Biochemist: The target is a helix-hairpin-helix DNA-binding motif class 1 domain-containing protein from candidate division NC10: MRAEAPTPIKVDLNQAGVEELGRLPGITPSLAERIARNRPYRKLDDLVTRKVLGKKQFARIRELVLVNRGSQ

The starting antibody Fv, numbered sequentially along its heavy (H:) and light (L:) chains, is: VH: QVQLQQSGAEVKKPGESLKISCEASGYSDDYFAIGWVRQMPGKGLEWMGIIYLGDSDTRYSPPFQGQVTITADRSITTAYLEWSSLKASDTAMYYCARGPGPLGLGGYDPWGQGTLVTVSS VL: DIQMTQSPDSLAVSLGERATINCESSQTLFHYFYRRDTLAWYQQKPGQPPKLLISWASRRASGVPDRFSGSGSGTSFTLTISSLQAEDVAVYYCQQSSNYTATFGQGTRLEIK

A model of the two together, with the target as the first chain:
């Protein structure tokens, strides 16, 4: 990654509304609902290891999302 | 430092096949992408398409979809541009360039030196 | 889908003077998450490959002299050369990158007056 690349705002996988989740590249409304339904997430990789998203889908959004560390 | 080395100039006849190459050196991450750009004699730059070497995900500009094939060999960090049947109108300079990350944003840098393809009847 | 139109098609500017090249996109290039416009500028001298000058509308690439600057947002962008040098004779291209594709403007030829 070149040092001059801007830092994006990021979508919190545990807090964001379905409309904001749906703004992520490749995330349809139904997939956004699936992400919300499978909360909470402890780490970003949970999206893939828990089979909420495929690896290619995750790669597209990886730099645009974050996880706050919530407890259950 | 990434460098792109393209294969040498080609002189071909209409109907012949051709595969030109773009070899990257200087290492890059798993999201390394190579784009191809056409420049016909005396004309501007035309974006043809891009391939991501990590998973061979490929996108084409609509005029080039089905007209050329972009492939890659990840083991030697090389991208290819291929025609199954050249036309005289394919006469042009062809550049490869390193694309930005997985979202395809930002600028293309660095560029290869270009491969001149001449197709004459 | 996204069309890029440059103006003028050519211009002649005296050494040491300001050169201004405009680029218009048919759609906004503002990226929702990066909060920046996904527009780049390239310089191409005769017989050479293009060279990246500006990315993200205003960010100079490494090694590019500070007389080159990019500005604008949304659909309207400008490349400015604050004091033209002889080595700046070239064709300049703007380029949008969005939806995993890219589009170049038609180019602007810059000459010494």

Structural biologist: Every structure and every effect on binding here comes from computation rather than experiment.

Biochemist: Is the H:Asp55Ser/H:Leu103Gln/L:Arg59Ala variant a stronger or weaker binder than the starting design?

Structural biologist: Weaker, by prediction. It removes charges from CDR-H2 and CDR-L2 and makes a hydrophobic CDR-H3 residue polar. Neither design docks reliably, so contacts cannot explain the difference, and the start remains the running best.

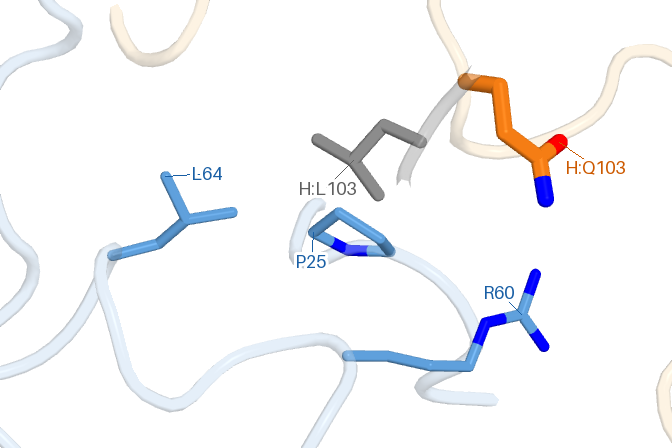
H:Leu103Gln with target Pro25, Arg60 and Leu64; in close-ups, the old side chain is gray, the new one orange and the target's residues blue. The close-ups each come from a single predicted structure, whose polar contacts are dashed; some don't hold up in repeat predictions, and the text doesn't count them.

Biochemist: Could H:Asp55Glu/H:Asp57Tyr/L:Trp56Leu weaken the interaction?

Structural biologist: Yes, it is predicted to. In CDR-H2 one acid lengthens and another becomes aromatic, while CDR-L2 loses a large ring. The binding position stays uncertain, so I cannot assign a cause.

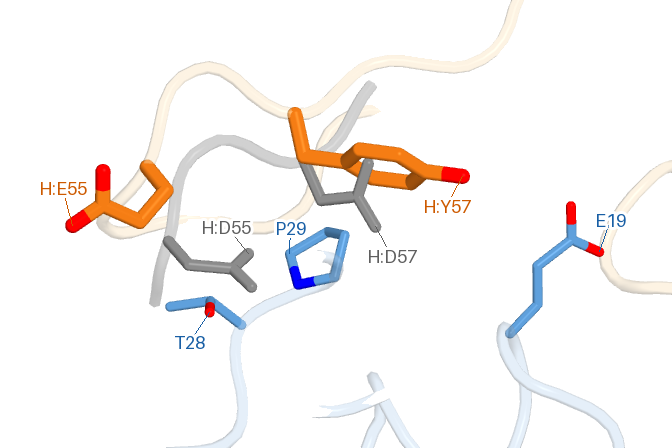
H:Asp55Glu/H:Asp57Tyr with target Glu19, Thr28 and Pro29, the old binder overlaid on the new pose.

Biochemist: Is H:Pro102Ser/L:Ser55Phe/L:Arg59Phe tolerated without loss of affinity?

Structural biologist: No, predicted affinity falls. Serine may loosen CDR-H3, and the phenylalanines add bulk to CDR-L2 and the neighbouring framework, but no dependable complex emerges to show what matters.

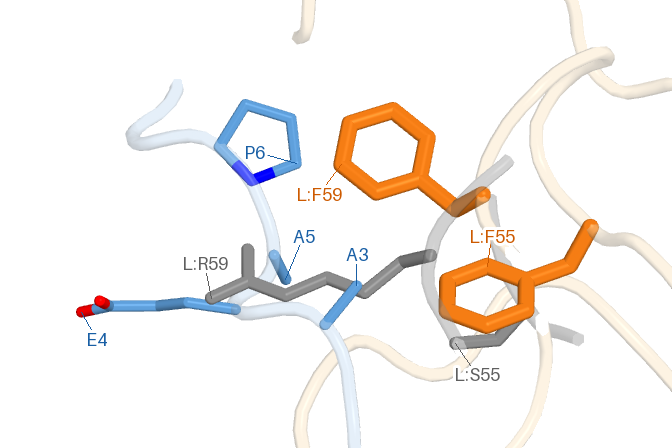
L:Ser55Phe/L:Arg59Phe with target Ala3, Glu4, Ala5 and Pro6.

Biochemist: Does L:Phe33Asn/L:Tyr100His make a better or a worse binder?

Structural biologist: A worse one, as modelled. Rings in CDR-L1 and CDR-L3 give way to smaller, more polar groups. That leaves less hydrophobic surface to bury, though the docking is too uncertain to confirm this explanation.

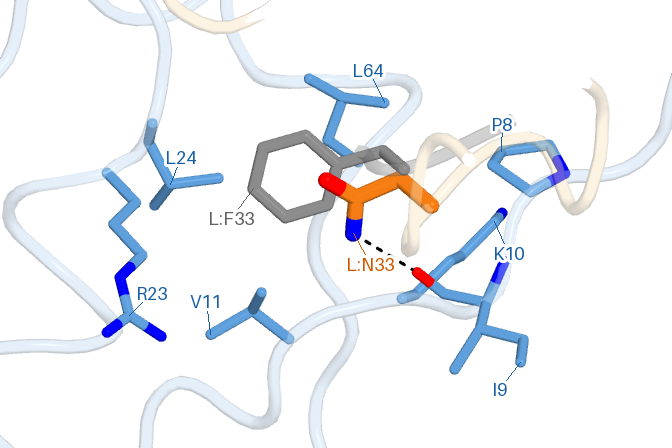
L:Phe33Asn with target Ile9, Val11, Leu24 and Leu64.

Biochemist: Would you class L:Tyr32Asp/L:Arg36Ile as affinity-enhancing, affinity-reducing or neutral?

Structural biologist: Affinity-reducing, in the prediction. Both edits shift CDR-L1 toward negative charge, and one removes an aromatic ring. There are no trustworthy contacts to compare.

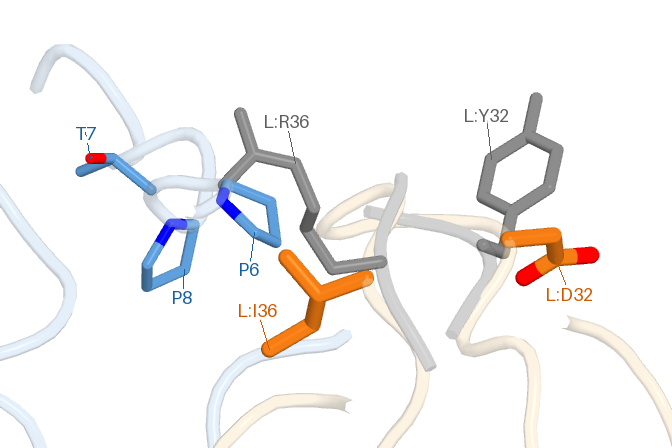
L:Tyr32Asp/L:Arg36Ile with target Pro6, Thr7 and Pro8, the old binder overlaid on the new pose.

Biochemist: Is L:Tyr34Trp/L:Arg59Tyr stronger or weaker than the running best?

Structural biologist: It is expected to be weaker. Extra aromatic surface in CDR-L1 and CDR-L2 fails to settle the antibody on a site, and the reason for the drop is unclear.

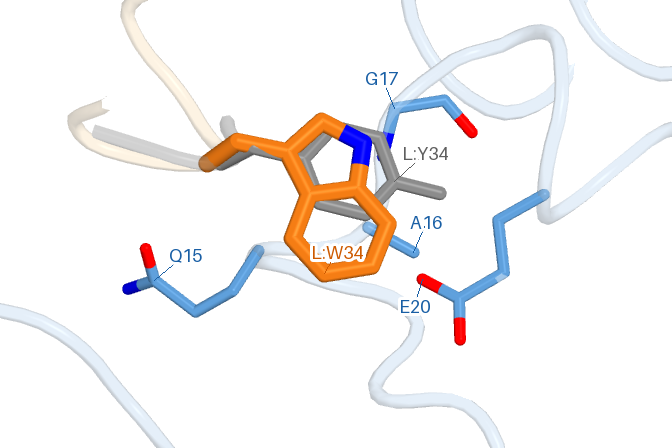
L:Tyr34Trp with target Gln15, Ala16 and Glu20, the old binder overlaid on the new pose.

Biochemist: Could L:Trp56Val/L:Tyr100Trp weaken binding?

Structural biologist: Yes, the prediction says so. CDR-L2 loses bulk and CDR-L3 gains it, with neither residue reliably placed against the target before or after.

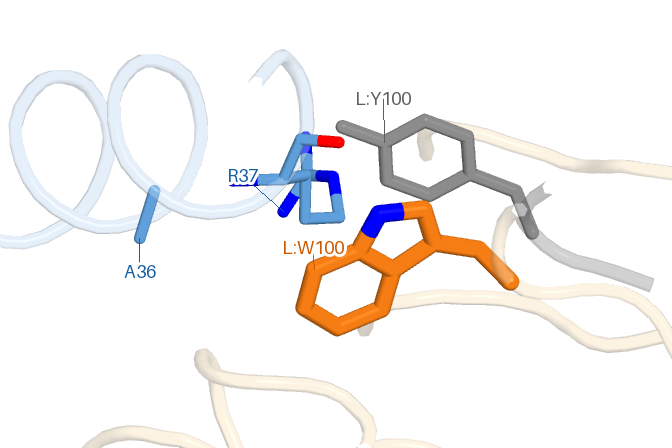
L:Tyr100Trp with target Ala36 and Arg37, the old binder overlaid on the new pose.

Biochemist: Is H:Asp29Ser/L:Phe33Asn tolerated?

Structural biologist: No, computed affinity drops. The CDR-L1 asparagine is now paired with the loss of an acid in CDR-H1. The complex remains ill-defined, and the two effects cannot be separated.

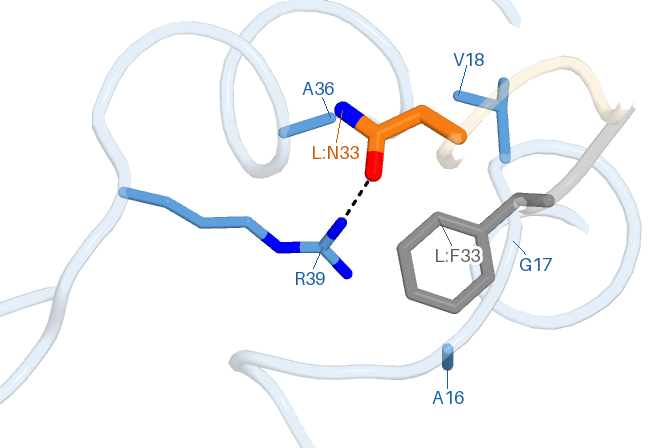
L:Phe33Asn with target Ala16, Val18 and Arg39, the old binder overlaid on the new pose.

Biochemist: Does H:Asp29Glu/L:Phe33Asn/L:Arg36Asn leave us with a better or a worse binder?

Structural biologist: A worse one, by prediction. CDR-H1 keeps its charge this time, while CDR-L1 loses a ring and a positive charge. L:Phe33Asn keeps appearing in weaker variants, but never alone or in a credible complex.

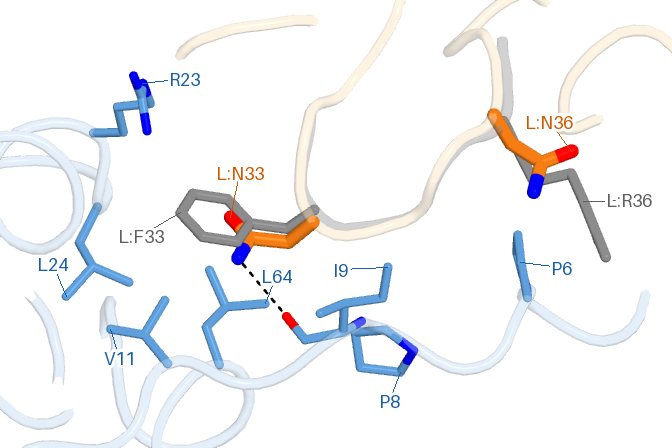
L:Phe33Asn/L:Arg36Asn with target Pro6, Pro8, Ile9 and Leu64.

Biochemist: Is H:Leu103Ile/L:Phe33Met affinity-enhancing, affinity-reducing or neutral?

Structural biologist: It is modelled as affinity-reducing. Both positions stay hydrophobic, so side-chain shape may matter, but that is a guess while the docking is unresolved.

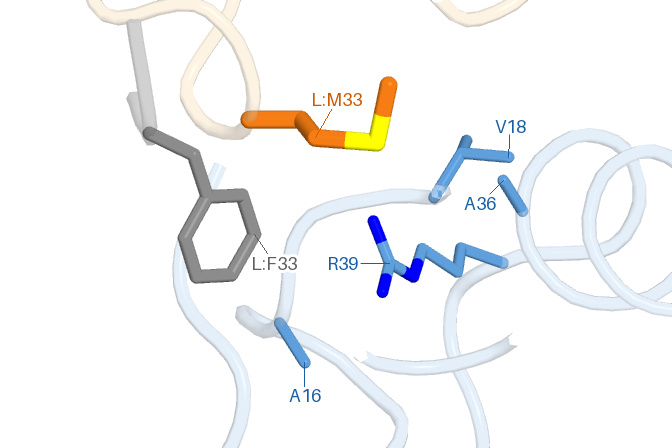
L:Phe33Met with target Ala16, Val18 and Ala36, the old binder overlaid on the new pose.

Biochemist: Is L:Tyr34Phe/L:Arg59Glu a stronger or weaker binder than the running best?

Structural biologist: Weaker, as computed. It removes a hydroxyl from CDR-L1 and reverses a charge in CDR-L2. No reliable contacts account for the result, and we keep the starting design.

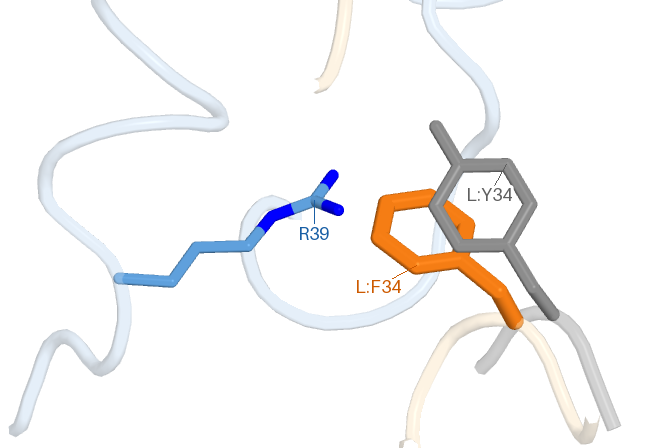
L:Tyr34Phe with target Arg39, the old binder overlaid on the new pose.

Biochemist: Could H:Gly54Glu/H:Pro100Arg/H:Asp109Gln weaken the interaction?

Structural biologist: Unlikely; it is predicted to strengthen it, and it becomes the running best. The antibody now adopts a well-defined position, with H:Arg100 in CDR-H3 forming a salt bridge to Glu4 near the target's N-terminus. Neither H:Glu54 in CDR-H2 nor H:Gln109 in CDR-H3 touches the target consistently. The new charge pair may help, but replacing glycine and proline could also reshape the loops, so the credit belongs to the set.

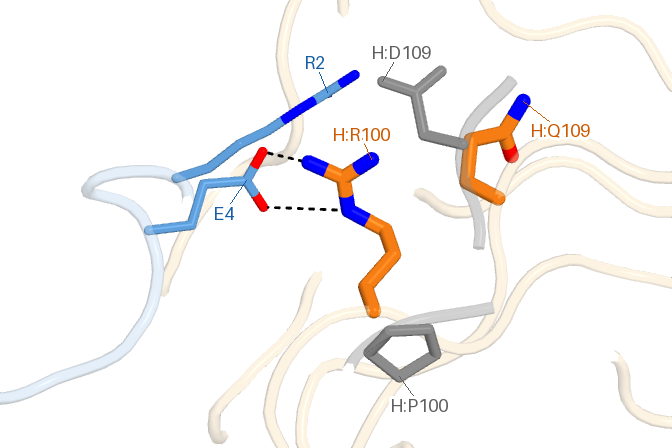
H:Pro100Arg/H:Asp109Gln with target Arg2 and Glu4.

Biochemist: Is H:Asp55Leu/L:Arg60Ala tolerated without loss of affinity?

Structural biologist: Yes, and predicted affinity even improves, so both edits carry forward. In CDR-H2, H:Asp55 rests against target Lys56, whereas leucine reaches both Lys55 and Lys56 on that helix. Lysine has a long hydrocarbon stem beneath its charge, which plausibly suits leucine. The gain comes even though H:Tyr52 and H:Asp57 lose close packing with target Arg60. Light-chain position 60, in CDR-L2, has no lasting contact either way, though an indirect effect is possible.

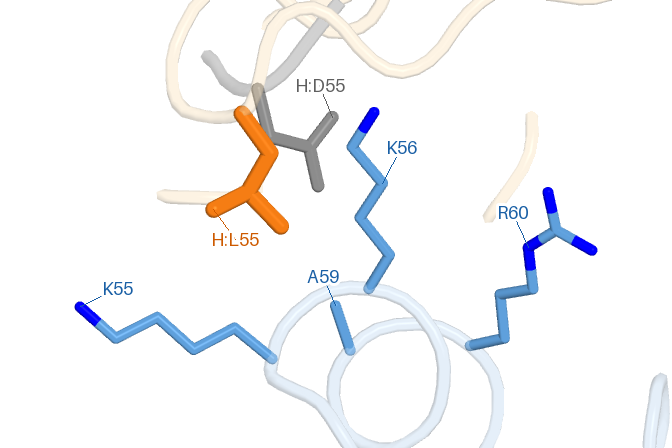
H:Asp55Leu with target Lys55, Lys56, Ala59 and Arg60.

Biochemist: Does H:Asp57Ala/L:Arg36Lys make a better or a worse binder?

Structural biologist: A far worse one, by prediction, and the defined binding position is lost. In the running best, H:Asp57 lies against target Lys56 and forms a salt bridge with target Arg60, while L:Arg36 touches target Pro6. Alanine cannot make that bridge, which makes it a likelier cause than the conservative lysine, although neither edit is tested alone.

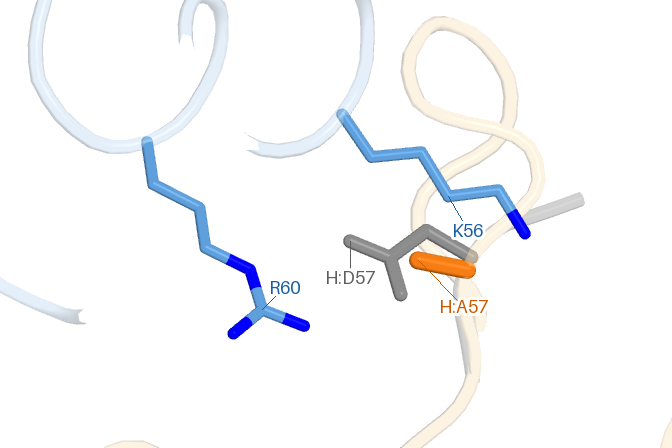
H:Asp57Ala with target Lys56 and Arg60, the variant overlaid on the earlier design's pose.

Biochemist: How would you classify H:Leu55Asp/H:Asp57Glu/L:Tyr32Trp: enhancing, reducing or neutral?

Structural biologist: Strongly affinity-reducing in the model, again with no dependable docking. It gives up the leucine against target Lys55 and Lys56, and lengthens the acid that pairs with target Arg60. It also replaces L:Tyr32, which hydrogen-bonds to target Glu20 and leans on both Glu20 and Arg23. Tryptophan is larger and lacks the hydroxyl. An earlier design docks with H:Asp55, so I suspect the other two edits, perhaps because those polar contacts need precise geometry.

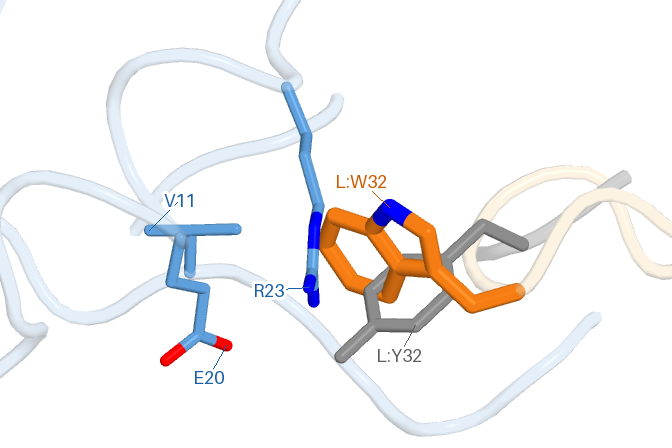
L:Tyr32Trp with target Val11, Glu20 and Arg23.

Biochemist: Is H:Leu103Arg/L:Arg36Ser stronger or weaker than the running best?

Structural biologist: Stronger, by prediction, and it takes over as the running best. H:Leu103 only grazes target Arg60, whereas arginine lies against it, despite bringing two positive charges close together. L:Ser36 keeps the contact with target Pro6 using a much smaller side chain. Elsewhere, H:Glu54 gains a salt bridge to target Arg62, H:Pro102 meets target Ala5, and L:Arg59 meets target Pro6. The improvement may come from the whole interface seating better, outweighing any repulsion, and I cannot credit either edit alone.

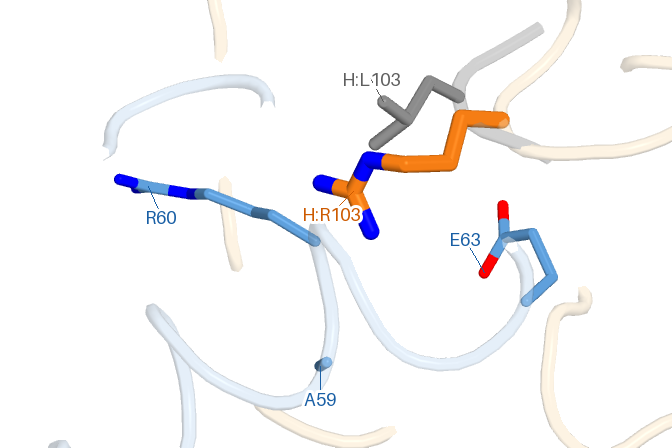
H:Leu103Arg with target Ala59, Arg60 and Glu63.

Biochemist: Could H:Gln109Asp/L:His31Glu/L:Tyr34Phe weaken the interaction?

Structural biologist: Yes, it is predicted to weaken it greatly. Neither new acid holds a target contact, nor do the residues they replace. L:Phe34 keeps the tyrosine's contacts with target Pro8 and Leu64, and adds Pro6. The losses appear in CDR-H2: H:Glu54 loses its bridge to target Arg62, H:Leu55 leaves target Lys55, and H:Asp57 leaves target Lys56. The antibody may shift on the target, but local contacts do not reveal which edit is responsible.

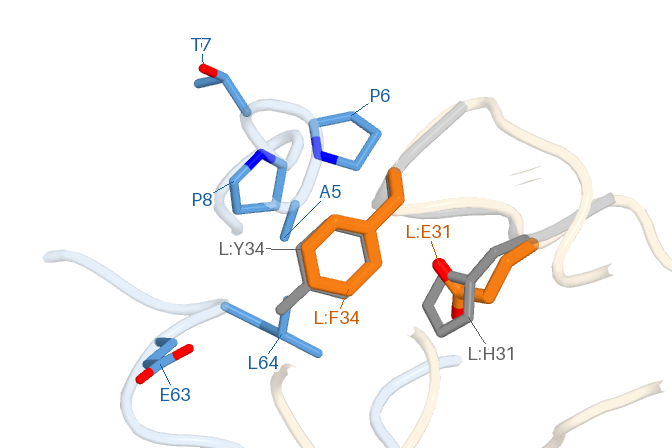
L:His31Glu/L:Tyr34Phe with target Pro6, Pro8, Glu63 and Leu64.

Biochemist: Is H:Tyr52Phe/H:Gln109Asp tolerated without loss of affinity?

Structural biologist: Yes, with predicted affinity about unchanged, so the running best stays. Neither the CDR-H2 ring nor the CDR-H3 residue engages the target steadily, before or after. Since H:Asp109 is tolerated here, the previous variant's large drop more likely involves its CDR-L1 edits.

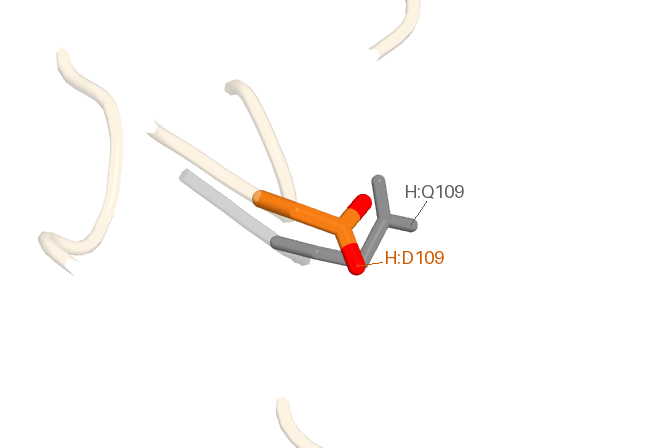
H:Gln109Asp, with no target residue close enough to be drawn.

Biochemist: Which design is best overall?

Structural biologist: The one carrying H:Gly54Glu/H:Asp55Leu/H:Pro100Arg/H:Leu103Arg/H:Asp109Gln/L:Arg36Ser/L:Arg60Ala. It has a well-defined modelled interface and is predicted to bind far better than the start: VH: QVQLQQSGAEVKKPGESLKISCEASGYSDDYFAIGWVRQMPGKGLEWMGIIYLELSDTRYSPPFQGQVTITADRSITTAYLEWSSLKASDTAMYYCARGRGPRGLGGYQPWGQGTLVTVSS VL: DIQMTQSPDSLAVSLGERATINCESSQTLFHYFYRSDTLAWYQQKPGQPPKLLISWASRAASGVPDRFSGSGSGTSFTLTISSLQAEDVAVYYCQQSSNYTATFGQGTRLEIK

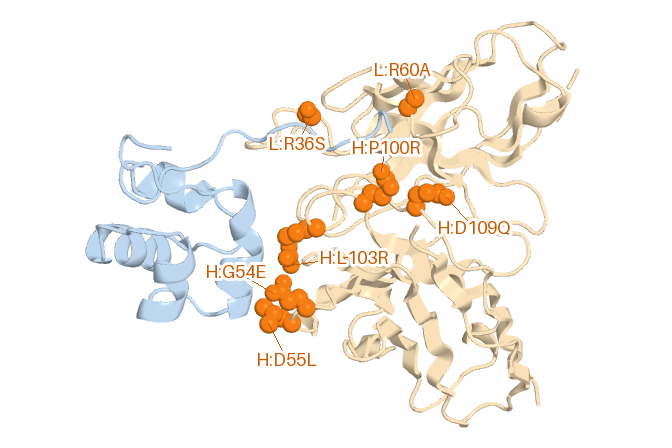
The whole final complex, with the target pale blue, the binder pale orange and the side chains that differ from the start as orange spheres.

Biochemist: What does this target want from a binder?

Structural biologist: The predictions favor acids and nonpolar packing against its basic helical surface. H:Asp57 pairs with target Arg60, H:Glu54 pairs with target Arg62, and H:Leu55 covers target Lys55 and Lys56. H:Tyr31 adds a hydrogen bond to target Arg62. H:Arg103 and H:Arg59 both sit near target Arg60, so like charges can be accommodated there, though that does not show they help. The early bridge from H:Arg100 is absent from the final interface.

On the light chain, they favor aromatic rings in CDR-L1. L:Phe33 nestles among target Ile9, Val11, Arg23, Leu24 and Leu64, with a backbone-to-backbone hydrogen bond to Ile9. L:Tyr32 hydrogen-bonds to target Glu20, and L:Tyr34 covers target Pro8 and Leu64. Nearby, L:Tyr100 in CDR-L3 meets target Pro25. The target's N-terminal stretch rests against L:Trp56, H:Pro102 and the small L:Ser36, while L:Arg59 and L:Ser62 hydrogen-bond to its backbone.

The predictions argue against removing or lengthening H:Asp57, enlarging L:Tyr32, replacing L:Phe33, or combining L:His31Glu with L:Tyr34Phe. Each warning comes from grouped edits, and the one for L:Phe33 rests on uncertain complexes. Above all, they favor keeping the CDR-H2 contacts and the CDR-L1 rings engaged together, since an extra contact on one side may not repay losses on the other.